The target is a rhomboid family intramembrane serine protease from Eubacteriales.

Target sequence: MKTGYLWIAAWLVFYALGFRTDMQKLFANRGLHIIGKEYYRLFTGLLLHVNLFHLAVNAAGMYFVTGFLNGQTEGWKLTVFTILSGTLANLLFSAFYPESTSIGGSPVVFSLFGLLLAFQLLRPELPRFQTGTVYASWILGIAVLGNIPIFSKNLSTFVIHLMAFGCGFLFSAAGTWAGMF

Starting binder sequence: PRVYRFKPGQTLREYIDDVDYYRRHYGDDDDDDEEVIFENLNEGASPEEARIARAAARMRYVPI

Predicted structure:
């Protein structure tokens, strides 16, 4: 699936640029009381990562979820979905945590987890998600890993993951109901 | 409360950028009750600018 490779490539490029430029200053998401008119940050915050481990976990989640979803919808539809759902999740986060700054690609990954659930519930013709397989173990493991307190210092990380999952589920369910998926 | 002093005459944008930098590099305190007090905002700041600066002073860095 090219959507997953596009996100991972973008994450690698933006991470590399961070060695020369303060990318977080320029592109990190900010809560609505601080963001001013810089609304592009709602999207660009999805492109930044704190360190290589943070990037690697999100890249693994992206790789396996888009690998499982391969062929289940047209690639351009999935790309548009990830941009809209990830950005909306960051907007919701910025509204609920209006005095924050945040970075990370996890809203995109968790929105895809939500889409996966909606497809499993609403589209019985699609391949079934089978626990115990290698891909399922990675998807479920990444979903749990992203919410373990060792890797998340506060409740707000769990909240954004839940918001992203919800956005992904609702967008894809609506899209399936409307015949667009 | 921890007090951080910034350059005299900072613009609002510069102030926000400095708080962002401090939170990313020196903000290792998870205690939500701790407030960082930032001074040296431009003397001519409007009530709106002052409100945004106070919100920024409470900024929390959330890697996700």
């Amino acid at each position: 699936m090219k959507t997953g490779y596009l996100w991972i490539a973008a994450w690698l490029v933006f991470y590399a640029l961070g060695f020369r430029t303060d990318m977080q200053k320029l592109f990190a998401n900010r809560g609505l009381h601080i963001i001013g008119k810089e609304y592009y940050r709602l999207f660009t915050g999805l492109l930044l990562h704190v360190n290589l481990f943070h990037l690697a976990v999100n890249a693994a989640g992206m790789y396996f979820v888009t690998g499982f979803l391969n062929g289940q919808t047209e690639g351009w539809k999935l790309t548009v979905f990830t941009i809209l759902s990830g950005t909306l999740a960051n907007l919701l986060f910025s509204a609920f945590y209006p005095e924050s700054t945040s970075i990370g690609g996890s809203p995109v990954v968790f929105s895809l987890f939500g889409l996966l659930l909606a497809f499993q519930l609403l589209r019985p013709e699609l391949p079934r998600f089978q626990t115990g397989t290698v891909y399922a173990s990675w998807i479920l493991g990444i979903a749990v890993l992203g919410n373990i307190p060792i890797f998340s210092k506060n409740l707000s990380t769990f909240v954004i993951h839940l918001m992203a999952f919800g956005c992904g589920f609702l967008f894809s369910a609506a899209g399936t109901w409307a015949g667009m998926f | 409360p921890r007090v951080y002093r910034f350059k005299p005459g900072q613009t609002l944008r510069e102030y926000i950028d400095d708080v962002d930098y401090y939170r990313r590099h020196y903000g290792d305190d998870d205690d939500d009750d701790e407030e960082v007090i930032f001074e040296n905002l431009n003397e001519g700041a409007s009530p709106e600018e002052a409100r945004i600066a106070r919100a920024a002073a409470r900024m929390r860095y959330v890697p996700i």

Every structure here is a model, and every effect on binding is predicted from those models rather than measured.

## Step 1: positions 20 and 55

What happens when the binder takes D20E and A55S? In its first helix, D20 forms a salt bridge with target R30, and in its third, A55 rests against target E99.

Predicted affinity is higher, and this design becomes the parent, the best so far and the base for further mutations. E20 reaches target T101, while S55 adds a hydrogen bond to E99. Either the longer reach or the new hydroxyl could be responsible.

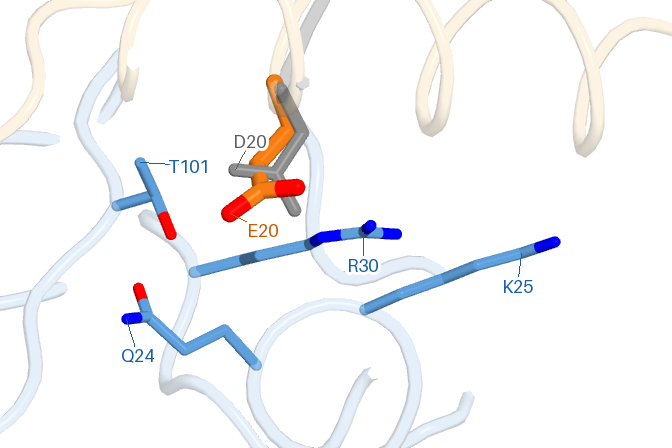
D20E beside target Q24, K25, R30 and T101, with the old side chain gray, the new one orange and target residues blue. The close-ups each come from a single predicted structure, whose polar contacts are dashed; some don't hold up in repeat predictions, and the text doesn't count them.

## Step 2: positions 13, 56 and 64

How does the parent respond to R13Y, A56P and I64T? Binder R13 pairs with target E38, and A56 grazes target I34. The terminal I64 nestles among target I103, G104, P107, T157 and I160.

Predicted affinity is far lower, so the parent stays. The model cannot place this binder reliably, leaving no contacts to interpret. Proline may disrupt the third helix, but its effect cannot be separated from the others.

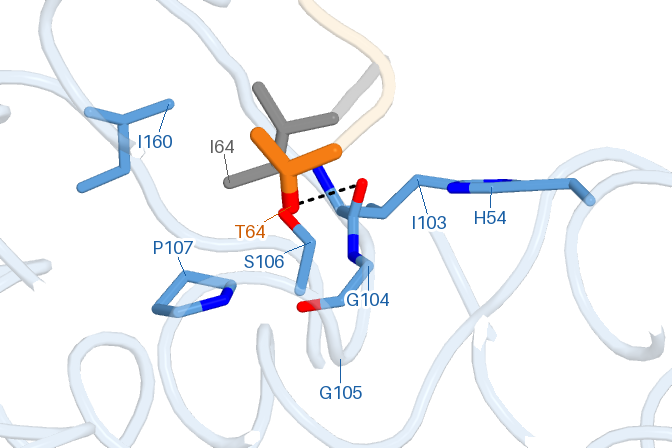
I64T among target I103, G104, S106, P107 and I160.

## Step 3: positions 55 and 56

What do S55V and A56M do in the binder's third helix? S55 hydrogen-bonds to target E99, and A56 sits at the edge of target I34.

The pair is predicted to diminish binding greatly and is dropped. No dependable bound arrangement emerges. Valine cannot supply serine's hydrogen bond, and this face of the helix may have little room for added bulk.

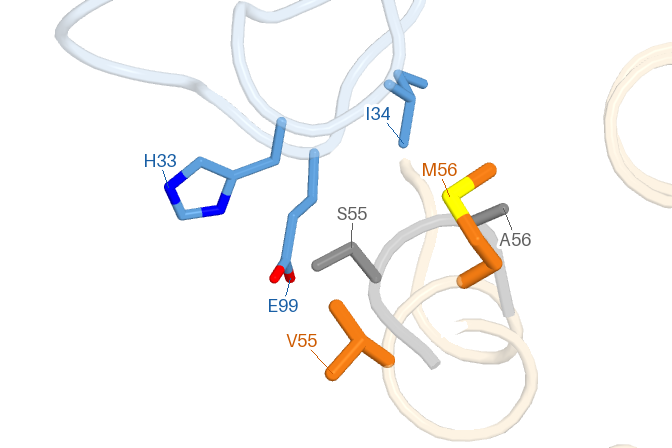
S55V and A56M near target H33, I34 and E99.

## Step 4: positions 24, 55 and 61

What follows from R24T, S55R and Y61H? Binder R24, in the first helix, makes a salt bridge to target D22, and S55 bonds to target E99. Y61, in the binder's closing strand, lies on target T101, and both it and R24 hydrogen-bond to target Q24.

Predicted affinity is much lower than the parent's. T24 still touches target Q24, R55 meets H33 and E99, and H61 stays on T101, but the salt bridge and those hydrogen bonds are gone. Mere contact probably cannot replace them.

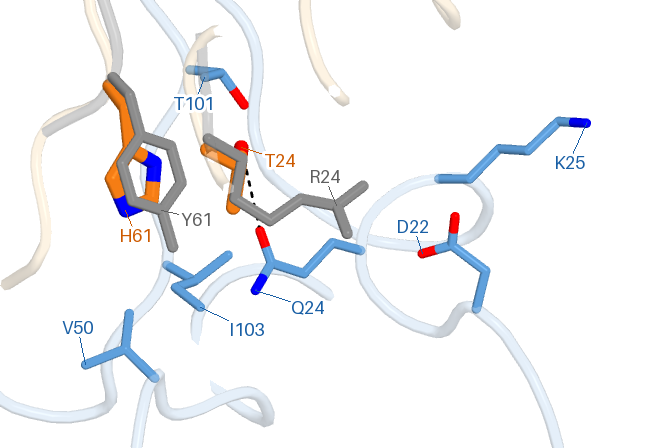
Y61H and R24T with target D22, Q24, V50 and T101.

## Step 5: positions 24, 55 and 63

How does R24T fare alongside S55H and P63M? In the parent, R24 engages target D22 and Q24, S55 bonds to target E99, and the strand residue P63 leans on target V50.

Together they are predicted to diminish binding sharply, and none is kept. T24 and H55 preserve hydrogen bonds to Q24 and E99, and M63 adds target H54 and a backbone bond to T157. The D22 salt bridge and binder Y61's bond to Q24 disappear, however, which may outweigh those gains.

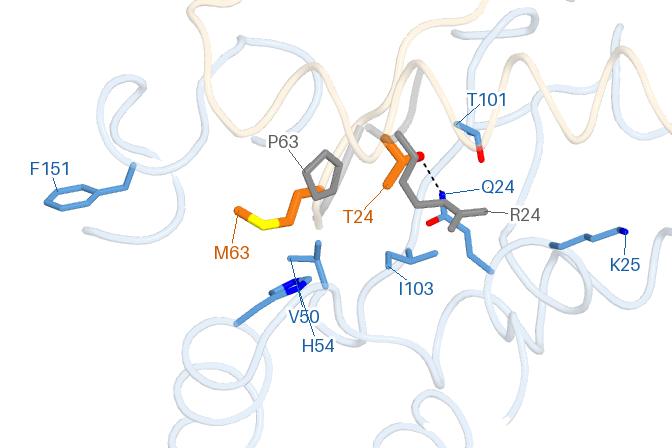
P63M and R24T with target Q24, K25, V50 and H54.

## Step 6: positions 13, 29 and 63

What is the effect of R13E, D29V and P63I? Binder R13 pairs with target E38 but lies near the target's positive R30 and R41. D29, in the second helix, has no lasting target contact, and P63 touches target V50.

Predicted affinity is essentially unchanged, and the parent is retained. E13 trades one charge conflict for another, now with E38. I63 contacts V50 and target H54, and binder V62 gains a backbone bond to target I103. Gains and losses may cancel, or each may matter little.

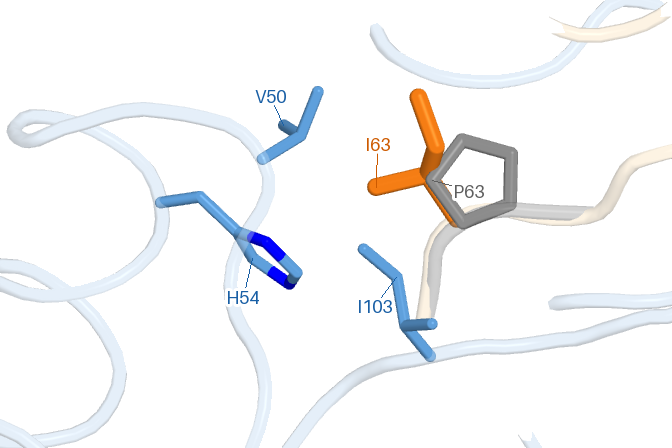
P63I next to target V50, H54 and I103.

## Step 7: positions 16 and 24

What comes of placing I16L and R24P in the binder's first helix? I16 sits against target R30 and I34, while R24 holds target D22 and Q24.

The variant has far lower predicted affinity and is set aside. Its position on the target is uncertain. Proline removes the charge that pairs with D22 and may also distort the helix.

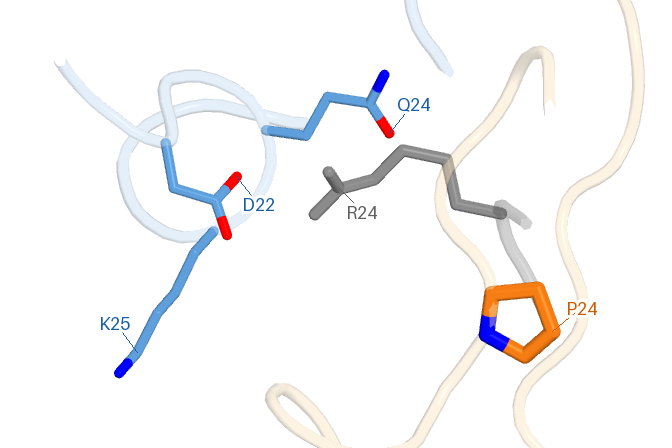
R24P beside target D22, Q24 and K25.

## Step 8: positions 24, 61 and 62

How do R24Q, Y61H and V62L compare with the parent? Binder R24 pairs with target D22 and, like Y61, bonds to target Q24. V62 touches target F93 while its backbone pairs with target T101.

These mutations are predicted to diminish binding and are not adopted. The larger L62 spreads across target F93, Y97, S100 and S156, and the new glutamine still bonds to target Q24. Losing the D22 salt bridge, the tyrosine's hydrogen bond and binder I64's backbone bond to target I103 plausibly costs more than the extra packing returns.

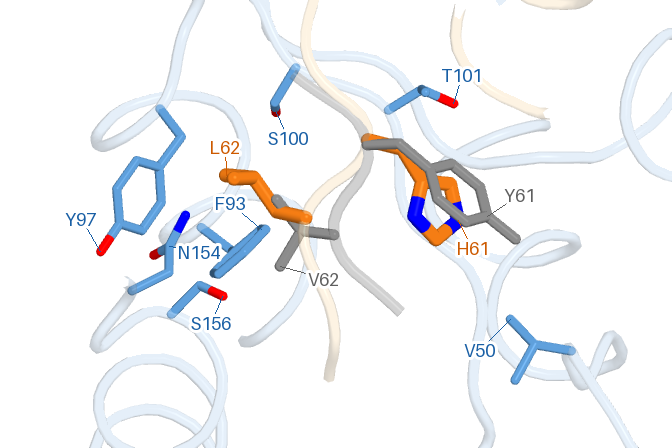
V62L and Y61H among target F93, Y97, S100, T101 and S156.

## Step 9: positions 16 and 24

What if I16L is paired with R24S? The parent's I16 contacts target R30 and I34, and its R24 reaches target D22 and Q24.

Predicted affinity ends up far lower, leaving the parent in place. L16 only skims R30 and I34, S24 scarcely reaches Q24, and binder S55 loses its bond to target E99. Serine seems too short here, and leucine's different branching may fit less snugly.

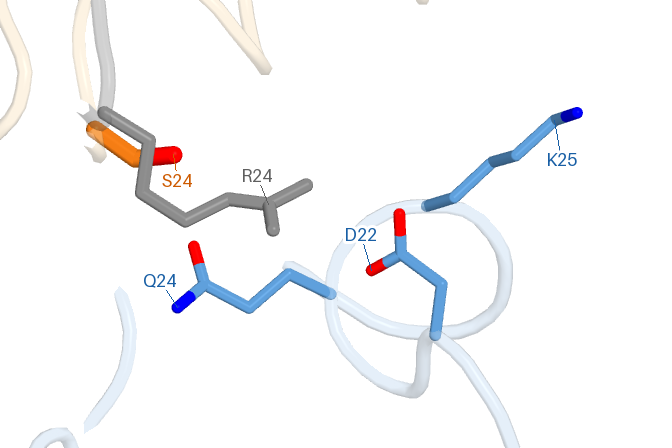
R24S with target D22, Q24 and K25.

## Step 10: positions 58, 59 and 64

What do R58H, M59H and I64T change? Binder R58, in the third helix, forms a salt bridge with target E99. The loop residue M59 lies against target I34, S100 and T101, and I64 occupies the site lined by target I103, G104, P107, T157 and I160.

The combination is predicted to boost binding and becomes the new parent. H58 hardly contacts E99, but H59 hydrogen-bonds to both the side chain and backbone of T101. T64 stays against P107 and I160 while its hydroxyl bonds to the backbone of I103 and G104. Satisfying these polar groups probably helps, though no single mutation can be credited. I64T also appears in step 2, suggesting that its companions cause the loss there.

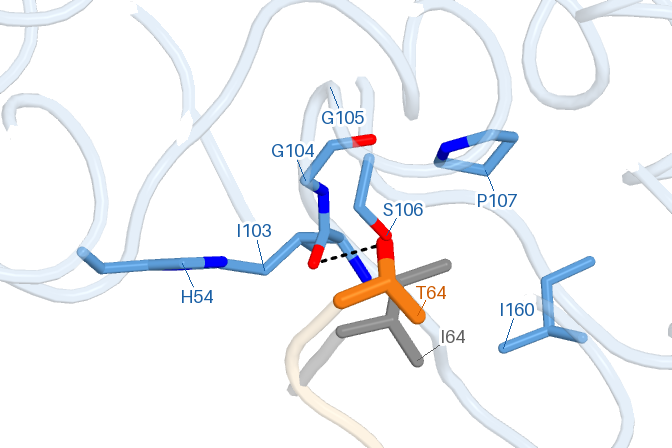
I64T surrounded by target H54, I103, G104, S106, P107 and I160.

## Step 11: positions 59 and 63

How does this parent take H59M and P63R? Its H59 hydrogen-bonds to target T101, and P63 rests on target V50.

Predicted affinity is much lower, and neither mutation is kept. M59 regains target I34 but gives up the histidine's bonds, and binder E20 loses a salt bridge to target R30 and a hydrogen bond to T101 that it makes in this parent. R63 still touches V50. The thinner polar network is a plausible cause, although arginine may contribute too.

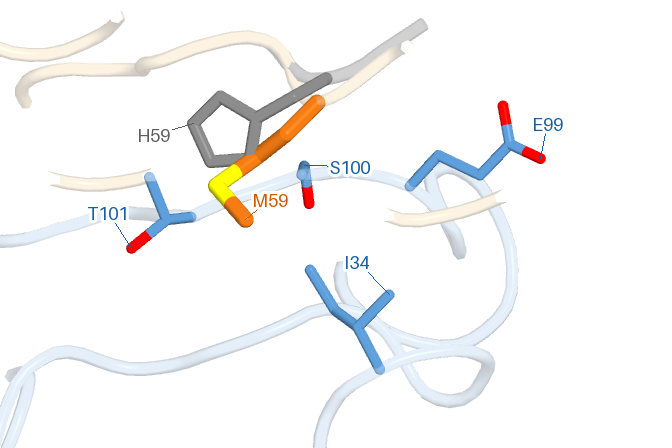
H59M near target I34, E99, S100 and T101.

## Step 12: positions 55, 61 and 63

Where do S55A, Y61I and P63R lead? Binder S55 touches target E99, Y61 bonds to target Q24 and covers V50 and T101, and P63 also meets V50.

They are predicted to diminish binding severely, so the parent stands. A55 and R63 keep the old contacts, but I61 only brushes target T101 and I103. Binder H59 and R60 lose bonds to the target backbone, suggesting a less well seated strand.

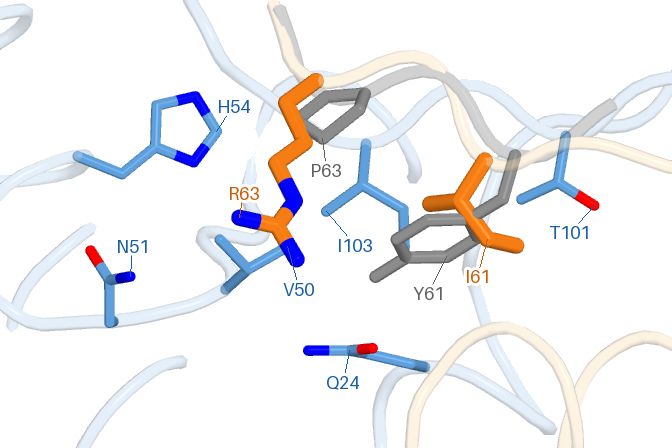
P63R and Y61I with target Q24, V50, H54, T101 and I103.

## Step 13: positions 58 and 63

What happens with H58R and P63R? Binder H58 makes only glancing contact with target E99, while P63 sits on target V50.

Far lower predicted affinity rules this variant out. R58 does not recover its earlier salt bridge, R63 remains on V50, and the backbone of binder T64 gains a bond to target N58. These contacts do not explain the drop, but earlier parents carry R58, so suspicion falls on P63R.

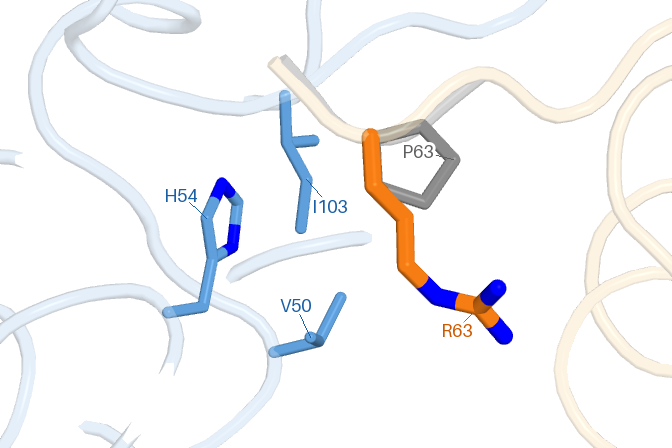
P63R beside target V50, H54 and I103.

## Step 14: positions 61 and 63

How do Y61I and P63R behave when binder S55 is left alone? Y61 and P63 both touch target V50, and the tyrosine also engages target Q24 and T101.

Again predicted affinity is far lower than the parent's, so the loss in step 12 does not require S55A. I61 makes little contact, binder H59 loosens its hold on T101, and R63 comes near the target's positive K153. Lost aromatic packing and charge repulsion may both contribute.

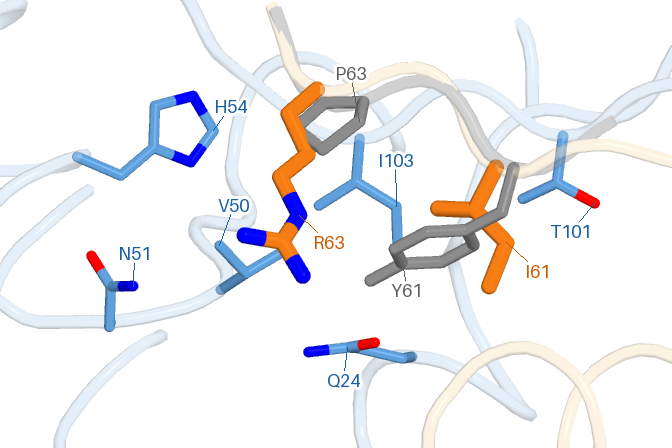
P63R and Y61I near target Q24, V50, N51 and T101.

## Step 15: positions 15 and 63

What results from Y15F with P63R? Y15, in the binder's first helix, has no consistent target partner, whereas P63 contacts target V50.

The two are predicted to diminish binding greatly and are discarded. F15 likewise finds no partner and R63 keeps V50, but binder R60 loses its backbone bond to target E99. Proline's rigid ring may help keep the strand aligned in a way that flexible arginine does not.

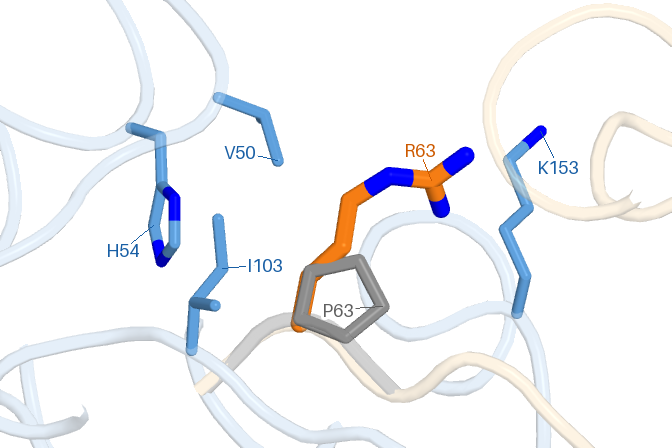
P63R with target V50, H54, I103 and K153.

## Step 16: positions 29, 55 and 63

What about D29P and S55A together with P63R? Binder D29 lacks a regular target contact, S55 lies against target E99, and P63 against target V50.

Predicted affinity is much lower, and the parent carries on. P29 makes no lasting contact, A55 skims target I34 and E99, and R63 stays on V50. Despite new packing elsewhere, binder H59 and R60 lose bonds to the target backbone, again hinting at weakened strand pairing.

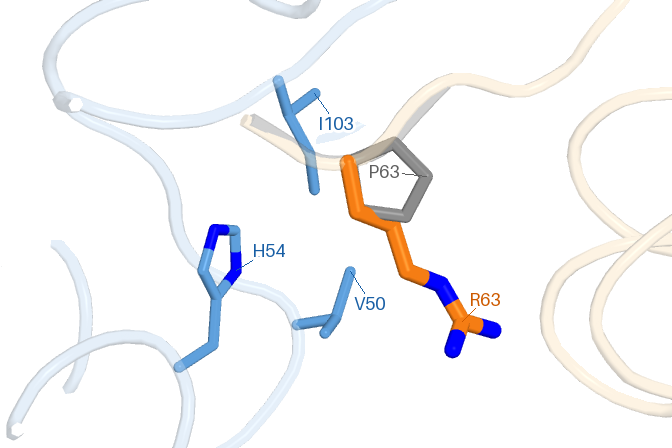
P63R alongside target V50, H54 and I103.

## Step 17: positions 38 and 63

How does F38V combine with P63R? F38, in the binder's second strand, does not steadily touch the target, while P63 meets target V50.

This pair is also predicted to diminish binding sharply and is not kept. V38 stays out of the interface, and R63 retains V50 and adds a backbone bond to target T157. The contacts offer no clear cause. F38V could disturb the binder's fold, but P63R is the common thread since step 11.

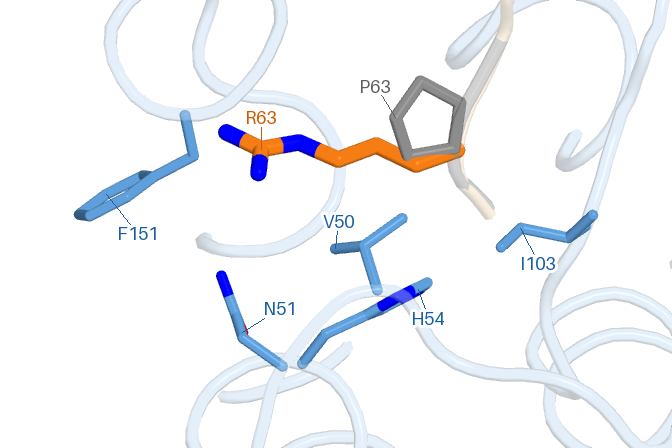
P63R among target V50, N51, H54, I103 and F151.

## Step 18: positions 59 and 64

What do H59R and T64I do to the parent? Binder H59 hydrogen-bonds to target T101, and the hydroxyl of T64 bonds to the backbone of target I103 and G104.

Predicted affinity is far lower, and the modelled complex is too uncertain to read. Isoleucine lacks the hydroxyl, yet earlier parents accommodate it, so the long, charged R59 may be the larger problem.

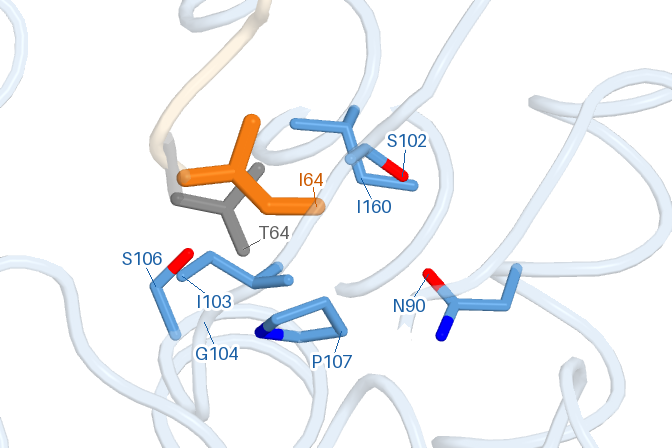
T64I with target S102, I103, G104, S106, P107 and I160.

## What the predictions favor

The best design overall comes from step 10. It carries D20E, A55S, R58H, M59H and I64T, and its predicted affinity is far higher than the starting binder's.

Final binder sequence: PRVYRFKPGQTLREYIDDVEYYRRHYGDDDDDDEEVIFENLNEGASPEEARIARSAAHHRYVPT

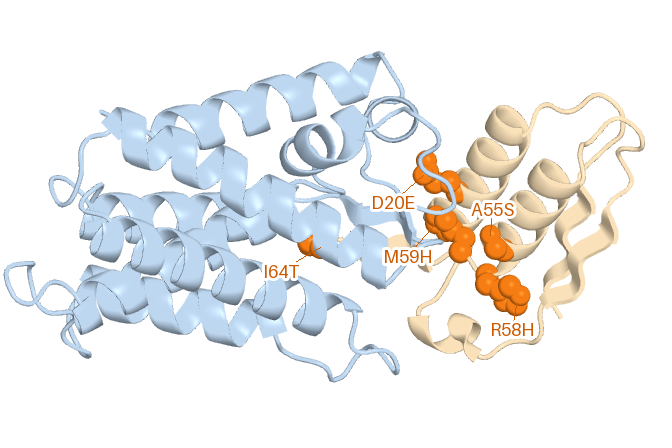
The whole final complex, with the target pale blue, the binder pale orange and side chains that differ from the start as orange spheres.

What does this target want from a binder? The predictions favor a closing segment whose backbone pairs with target E99, T101 and I103 through binder positions 60, 62 and 64. Around it, they favor side chains that both pack and hydrogen-bond: histidine at 59 for target T101, tyrosine at 61 for target Q24 and V50, and threonine at 64 for the target backbone at I103 and G104. Valine at 62 and proline at 63 supply compact nonpolar contacts with target F93 and V50, and isoleucine appears tolerable at 63.

On the binder's first helix, the preferred residues are I16 against target I34, acidic side chains at 17 and 20 facing target R30, and arginine at 24 reaching target D22 and Q24. On the third helix, a small serine at 55 suits target E99.

The predictions argue against replacing binder R24 or Y61, putting arginine at 59 or 63, and introducing proline or bulk at 56. Because every step changes several residues, these preferences are inferences, firmest where the same result recurs with different companion mutations.